# Mutations in a minibinder against a DUF424 family protein

The target is a DUF424 family protein from Candidatus Bathyarchaeota archaeon.

Target sequence: MSEELVYVKVFRYGKDVLVAVCDADLLGKTLKDGDLEVYIDEKFFKGSLVTIEKALSILETATVANLFGDKIVNEAKKRGLIHANAIIRISGVSHAQFIEL

Starting binder: DRYRVKIILKTLEKRVEKIVERLANTKDPDERLELLRLLRYLLNNALQQVAAIVKDEEERERYYQEIEFMVLRVFRRYEDRLKAGGLYRIYI

A model of the two together, with the target as the first chain:
């Protein structure tokens, strides 16, 4: 589990940290669910390829986070970063977002 | 053209602010959930519209960043009220 890799990209603006994370196999895919269509944008998500444990450590610094994928979302839930009721599924793929005030 | 994207972003910010203001003023957990679901729909729809219009990858990434940071900025306008209502981490 900790050996699985995910893409993480970090954007900084002043004190704010935006962290975009996706399971590695999702990069570049378009997820369709009814009228909702979500593109897992390579430029937005393809930063560093890291272990899930490293990604979770980086997510702890985020003031805004966007997560796609069953692997990273489930592990973020286990870490307490994401409540189970905040997870949605788009085309069978787990998705979660949070803002830290 | 990029005029359309500017309209999308400006419209989005106004709608996000109305939702976040209401979120900051309500104590009803069902209303909070409904507002957050609406917010999620609006954000995903705006990102989808940007992706349909902007094909240049670097330009598209900048709009995605602009959208994400705009949402955070709007939430911070209501930070005191949100925190008073117990909302320190908001799941969208």
């Amino acid at each position: 589990m900790s050996e699985e890799l995910v893409y993480v990209k970090v954007f900084r603006y002043g004190k704010d940290v935006l962290v975009a994370v996706c399971d590695a196999d999702l990069l570049g895919k378009t997820l369709k669910d009814g009228d909702l269509e979500v593109y897992i944008d390579e430029k937005f998500f393809k930063g560093s390829l890291v272990t899930i444990e490293k990604a979770l450590s980086i997510l702890e610094t985020a003031t805004v986070a966007n997560l796609f994928g069953d692997k990273i979302v489930n592990e973020a839930k286990k870490r307490g970063l994401i409540h189970a009721n905040a997870i949605i599924r788009i085309s069978g793929v787990s998705h979660a977002q949070f803002i830290e005030l | 053209d990029r005029y359309r994207v500017k309209i999308i972003l400006k419209t989005l910010e106004k709608r996000v602010e109305k939702i976040v203001e209401r979120l900051a003023n309500t104590k009803d957990p069902d209303e909070r959930l409904e507002l957050l679901r609406l917010l999620r729909y609006l954000l995903n729809n705006a990102l989808q519209q940007v992706a349909a219009i902007v094909k240049d990858e670097e330009e598209r990434e900048r709009y995605y960043q602009e959208i994400e940071f705009m949402v955070l900025r709007v939430f911070r306008r209501y930070e005191d009220r949100l925190k008073a209502g117990g909302l320190y981490r908001i799941y969208i």

All structures are computed, and every effect on binding is a prediction drawn from them, not a measurement.

## 1. N44L

Asn44, in binder helix 2, lies against target Leu36. The predicted effect of leucine is positive, and this variant becomes the parent. Leu44 keeps that contact and adds target Ile90 and His95. A nonpolar side chain probably suits this largely hydrophobic patch better than an amide.

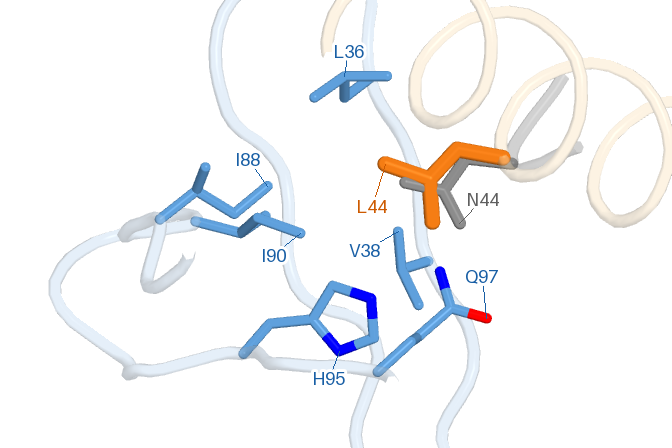
N44L near target Leu36, Ile90 and His95, with the old side chain gray, the new one orange and target residues blue. The close-ups each come from a single predicted structure, whose polar contacts are dashed; the description keeps to bonds found in a majority of the models.

## 2. F75R, E79L, Y91R

In binder helix 3, Phe75 touches target Ile99 and Glu79 grazes target Leu101; the binder's strand residue Tyr91 contacts target Ile82 and His83. The variant ranks far lower and is discarded. Arg75 and Leu79 gain contacts at the target's C-terminus, but Arg91 trades the tyrosine's packing for a hydrogen bond to the target Leu81 backbone. Replacing aromatic rings with charges may cost more than these gains return.

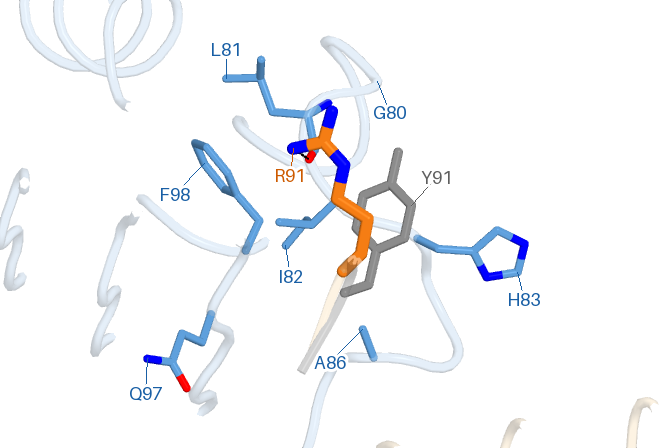
Y91R beside target Leu81, Ile82 and His83.

## 3. E57P, E61S

Both helix 3 glutamates touch target Lys43, and Glu61 also contacts target Phe11 and Phe44 and forms a salt bridge with Lys9. The predicted effect is neutral, so the parent stays. Both new residues still touch Lys43, and Ser61 hydrogen-bonds to its backbone. The salt bridge appears dispensable here.

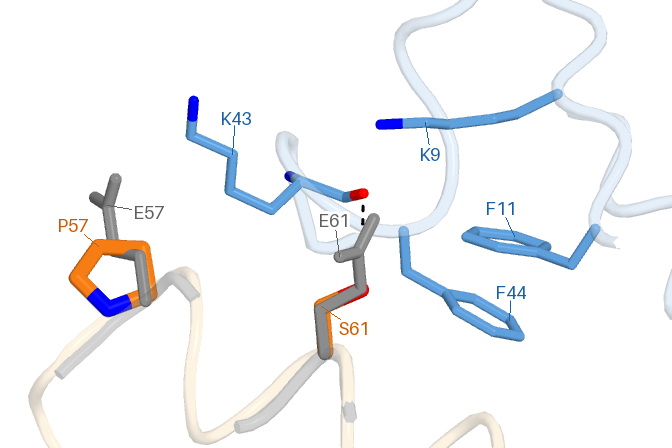
E57P and E61S near target Lys9, Phe11, Lys43 and Phe44.

## 4. L33Q

Leu33, in binder helix 2, only brushes target Asn85. Glutamine leaves the ranking essentially unchanged and is not kept. It makes no stable contact, consistent with a position at the rim of the interface.

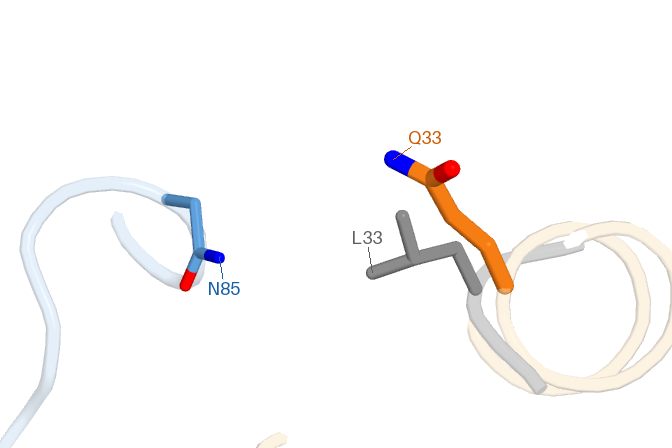
L33Q near target Asn85.

## 5. E79A

Binder Glu79 has marginal contact with target Leu101. Alanine is computed to be neutral, and the parent stands. The contact remains marginal, suggesting that the carboxylate contributes little.

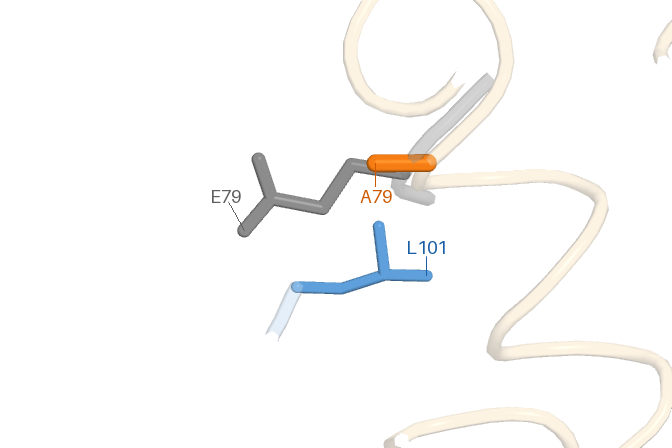
E79A near target Leu101.

## 6. Y88F

The binder's loop residue Tyr88 forms a backbone-to-backbone hydrogen bond with target Leu101. The variant ranks level with the parent and is set aside. Phe88 preserves the bond, which does not involve the lost hydroxyl.

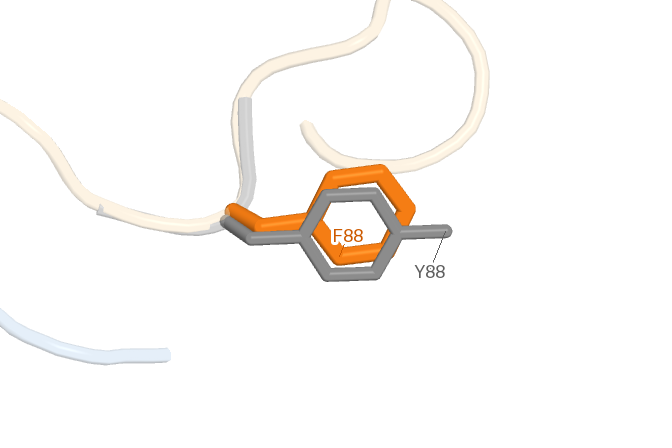
Y88F, with no target residue close enough to be drawn.

## 7. K83M, I90M

Binder Lys83 in helix 3 and Ile90 in the strand both rest on target Leu101, and Ile90 pairs with the backbone of target Ile99. The predicted effect is negative, and neither mutation is kept. The methionines retain these contacts, leaving the decline unexplained. One possibility is that β-branched isoleucine supports the strand better.

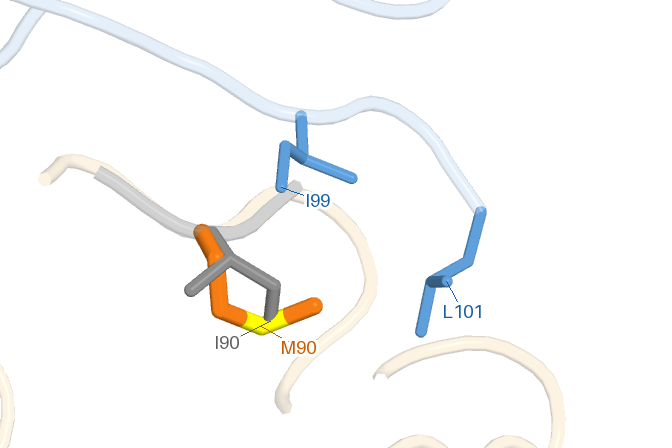
I90M beside target Ile99 and Leu101.

## 8. Y64L, L72M

In binder helix 3, Tyr64 lies against target Asp41 and Phe44, and Leu72 against target Asp16. The pair is computed to be favorable and gives the new parent. Leu64 keeps the tyrosine's partners, while Met72 extends to target Thr63, Val64 and Ile99. Its longer, flexible chain plausibly fills that surface better, although either mutation could account for the gain.

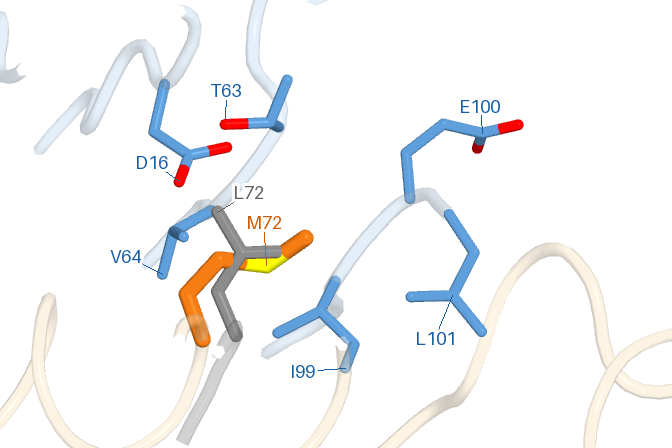
L72M among target Asp16, Thr63, Val64 and Ile99.

## 9. E61W, F75L, I90M

Binder Glu61 pairs with target Lys9 and touches Phe11, Lys43 and Phe44. Binder Phe75 and Ile90 both contact target Ile99, with Ile90 also on Leu101. The predicted effect is strongly negative, so the parent remains. Trp61 gives up the salt bridge and shifts toward target Tyr39, Asp41 and Phe45. Leu75 still touches Ile99, but Met90 keeps only its backbone bond there. Since serine was tolerated at 61, tryptophan's bulk or thinner packing on Ile99 is a likelier cause than the lost charge.

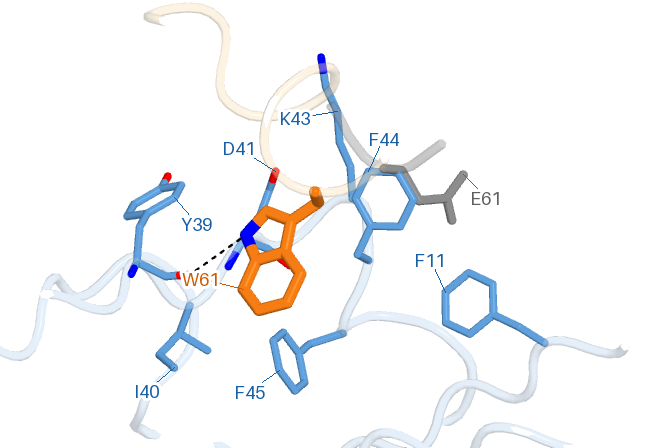
E61W near target Tyr39, Asp41, Phe44 and Phe45.

## 10. L43M, Y88I

Leu43, in binder helix 2, skims target Gln97, and binder Tyr88 bonds to target Leu101 through its backbone. The ranking hardly moves, and the parent is retained. Met43 remains peripheral and Ile88 keeps the bond, so neither side chain seems to matter much to the interface.

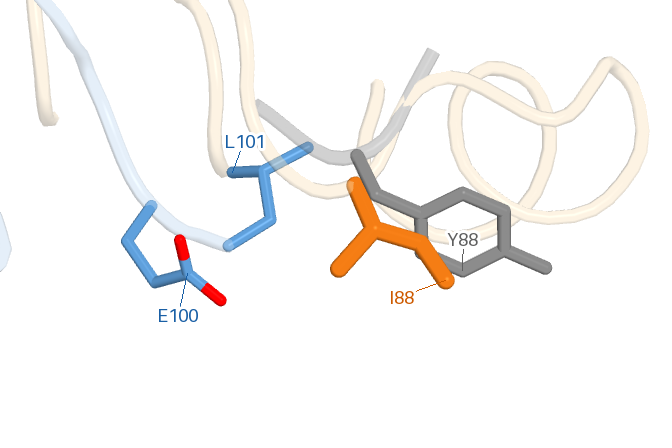
Y88I near target Glu100 and Leu101.

## 11. R40F, L43F, R60K

In binder helix 2, Arg40 rests on target Ile88 and Leu43 is near target Gln97; in helix 3, Arg60 forms a salt bridge with target Asp41. This combination is computed to be highly unfavorable and is dropped. Phe40 adds target Leu36 and Phe43 stays marginal, while Lys60 loses the salt bridge. That loss may contribute, as may the difficulty of fitting both rings.

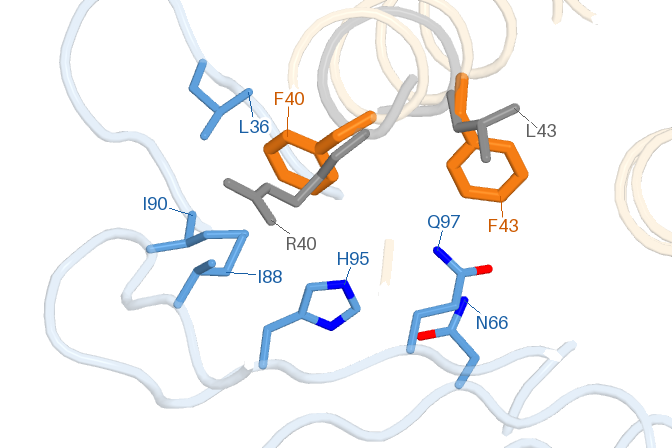
R40F and L43F near target Leu36, Asn66, Ile88 and Gln97.

## 12. R60Y, R89V

Binder Arg60 pairs with target Asp41. In the binder strand, Arg89 pairs with target Glu100, lies on Phe98 and hydrogen-bonds to the Leu81 backbone. The variant ranks lower and is not adopted. Tyr60 touches target Tyr39 and Asp41, and Val89 still touches Phe98 and Glu100, but the salt bridges and hydrogen bond disappear. Packing alone apparently does not replace them.

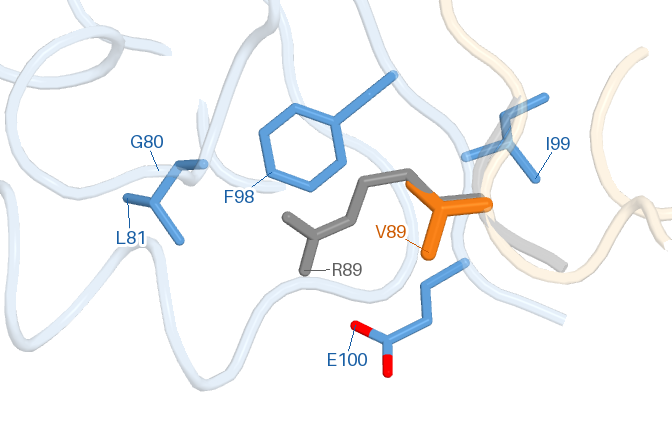
R89V near target Leu81, Phe98 and Glu100.

## 13. R40K, L44Y

Binder Arg40 contacts target Ile88, and binder Leu44 contacts target Leu36 and Ile90. The predicted effect is negative, leaving the parent in place. Lys40 gains hydrogen bonds to target His95 and Gln97. Tyr44 also bonds to His95 and reaches target Val38, but leaves Ile90. The added polar contacts may not make up for leucine's hydrophobic fit.

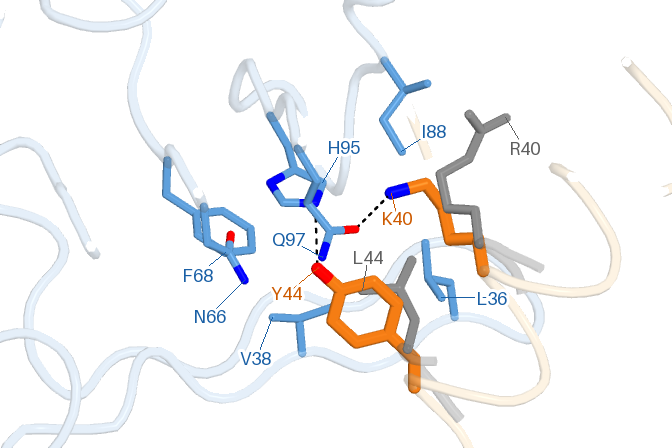
R40K and L44Y near target Leu36, Val38, His95 and Gln97.

## 14. M72K

Binder Met72 spans target Asp16, Thr63, Val64 and Ile99. Lysine makes no appreciable predicted difference, so methionine stays. Lys72 still lies along Val64 and Ile99, forms a salt bridge with Asp16 and bonds to the target Glu100 backbone. A long, flexible chain seems to serve here with or without a charge.

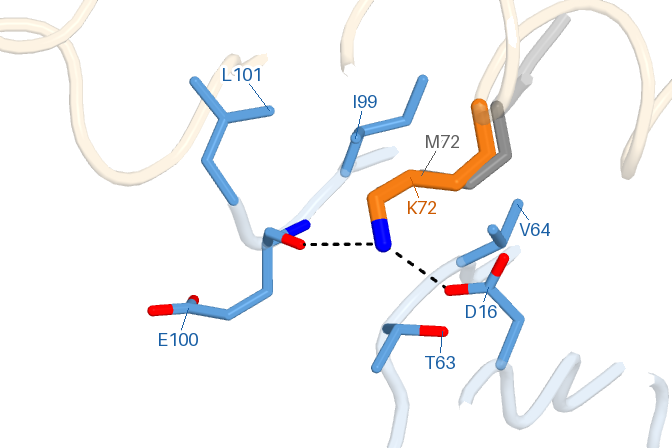
M72K among target Asp16, Val64, Ile99 and Glu100.

## 15. Q65W, I90N

Gln65, in binder helix 3, touches target Phe11, and binder Ile90 covers target Ile99 and Leu101. The variant is computed to be unfavorable and is discarded. Trp65 finds no new partner, and Asn90 keeps the backbone bond but loses its side-chain packing. A polar residue probably suits this aliphatic surface poorly, though the tryptophan may share responsibility.

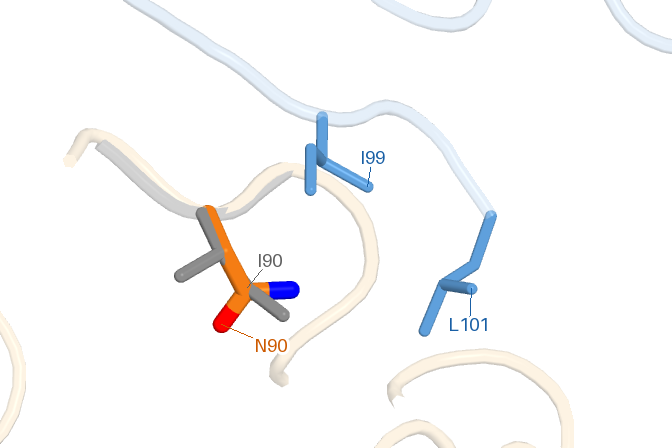
I90N beside target Ile99 and Leu101.

## 16. Y41A, L64I, E68H

Tyr41, in binder helix 2, has no stable target contact. In helix 3, Leu64 touches target Asp41 and Phe44, while Glu68 touches target Leu18 and hydrogen-bonds to Asn66. The variant ranks higher and becomes the parent. Ala41 and Ile64 leave their contacts unchanged, whereas His68 keeps the glutamate's partners and adds target Phe44 and Val64. A hydrogen-bonding ring plausibly suits this mostly nonpolar site, but its contribution is not isolated.

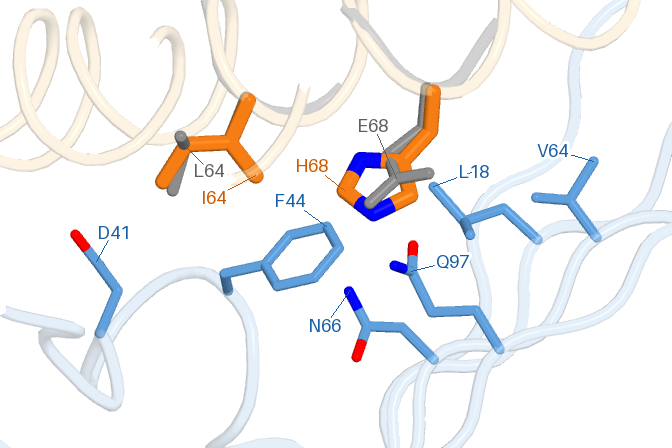
L64I and E68H near target Leu18, Phe44, Val64 and Asn66.

## 17. H68R, M72F

Binder His68 contacts target Leu18, Phe44, Val64 and Asn66, and binder Met72 contacts target Asp16, Thr63, Val64 and Ile99. The predicted effect is sharply negative, and the parent is kept. Arg68 exchanges all of histidine's contacts for a hydrogen bond to target Gln97. Phe72 gains Leu18 but loses Asp16 and Thr63. Both a long cation at 68 and a rigid ring at 72 may fit poorly.

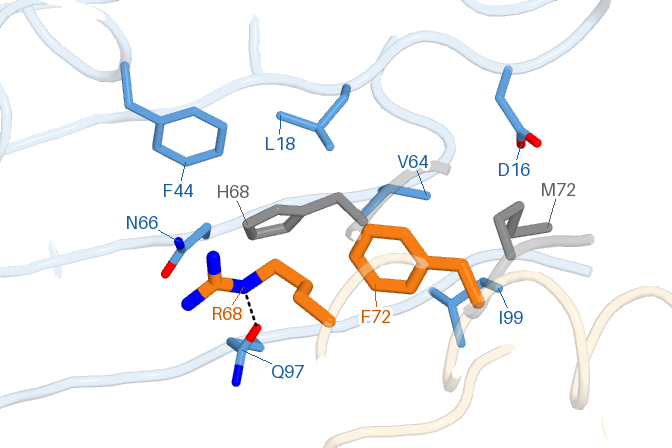
H68R and M72F near target Asp16, Leu18, Val64 and Gln97.

## 18. F75Q, R89D, I90L

Binder Phe75 and Ile90 pack against target Ile99, and binder Arg89 pairs with target Glu100. The variant ranks far below the parent and is dropped. The complex cannot be modelled with confidence, so the new contacts are unknown. Asp89 could repel Glu100, and Gln75 would offer Ile99 less hydrophobic surface.

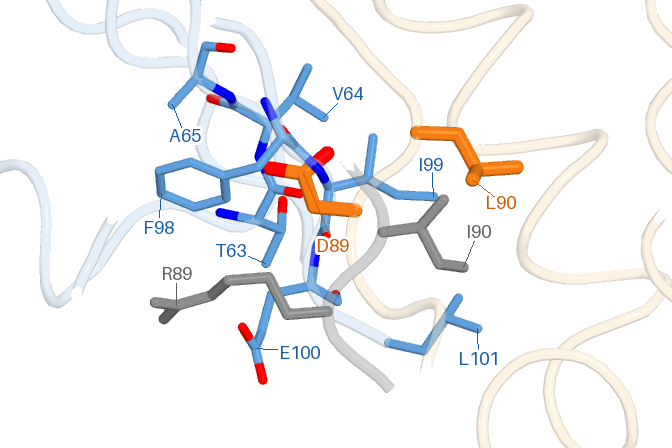
R89D and I90L laid onto the parent's pose, near target Phe98, Ile99, Glu100 and Leu101.

## 19. L44M, F75L, Y91W

Binder Leu44 touches target Leu36 and Ile90, and binder Phe75 touches target Ile99. Binder Tyr91 lies against target Ile82, His83, Ala86 and Phe98 and bonds to the Leu81 backbone. These mutations are computed to be unfavorable, and the parent stands. The new residues keep all these partners and Met44 adds target Ile88, so the contacts offer no clear explanation.

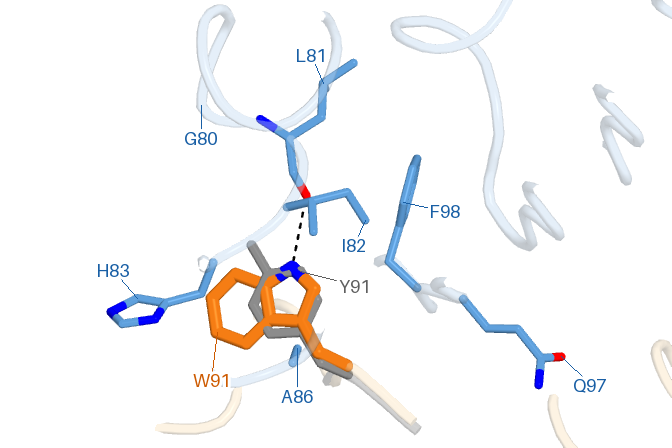
Y91W near target Ile82, His83, Ala86 and Phe98.

## The best design and what the target favors

The best design is variant 16, which ranks far above the start and has a confidently predicted interface. It carries Y41A, N44L, Y64I, E68H and L72M.

Final binder: DRYRVKIILKTLEKRVEKIVERLANTKDPDERLELLRLLRALLLNALQQVAAIVKDEEERERYIQEIHFMVMRVFRRYEDRLKAGGLYRIYI

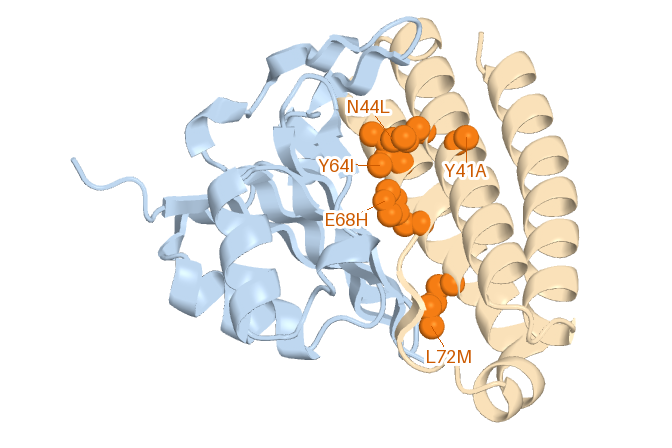
The final complex, with the target pale blue, the binder pale orange and side chains that differ from the start as orange spheres.

The predictions favor close hydrophobic packing from the binder's helices. Leucine at 44, against target Leu36 and Ile90, is the only gain traced to a single mutation. The other gains come with an aliphatic residue at 64, histidine at 68 between target Leu18, Phe44, Val64 and Asn66, and a long, flexible chain at 72. Binder Phe69 contacts target Phe11 and Leu18 but is untested.

They also favor preserving the binder strand that pairs with the target's C-terminal strand, including Ile90 and Tyr91, along with Phe75 on target Ile99. Binder Arg60 and Arg89 suit target Asp41 and Glu100, and binder Arg40 rests on target Ile88. Every variant that alters one of these residues ranks lower, although always with other mutations present.

Binder positions 33, 57, 79 and 88 tolerate the substitutions tried in neutral variants, as do methionine at 43 and serine at 61. The predictions argue against large rings at 40, 44, 61 and 72, arginine at 68, an acid at 89, and polar replacements at 75 and 90, though each is seen only in combination.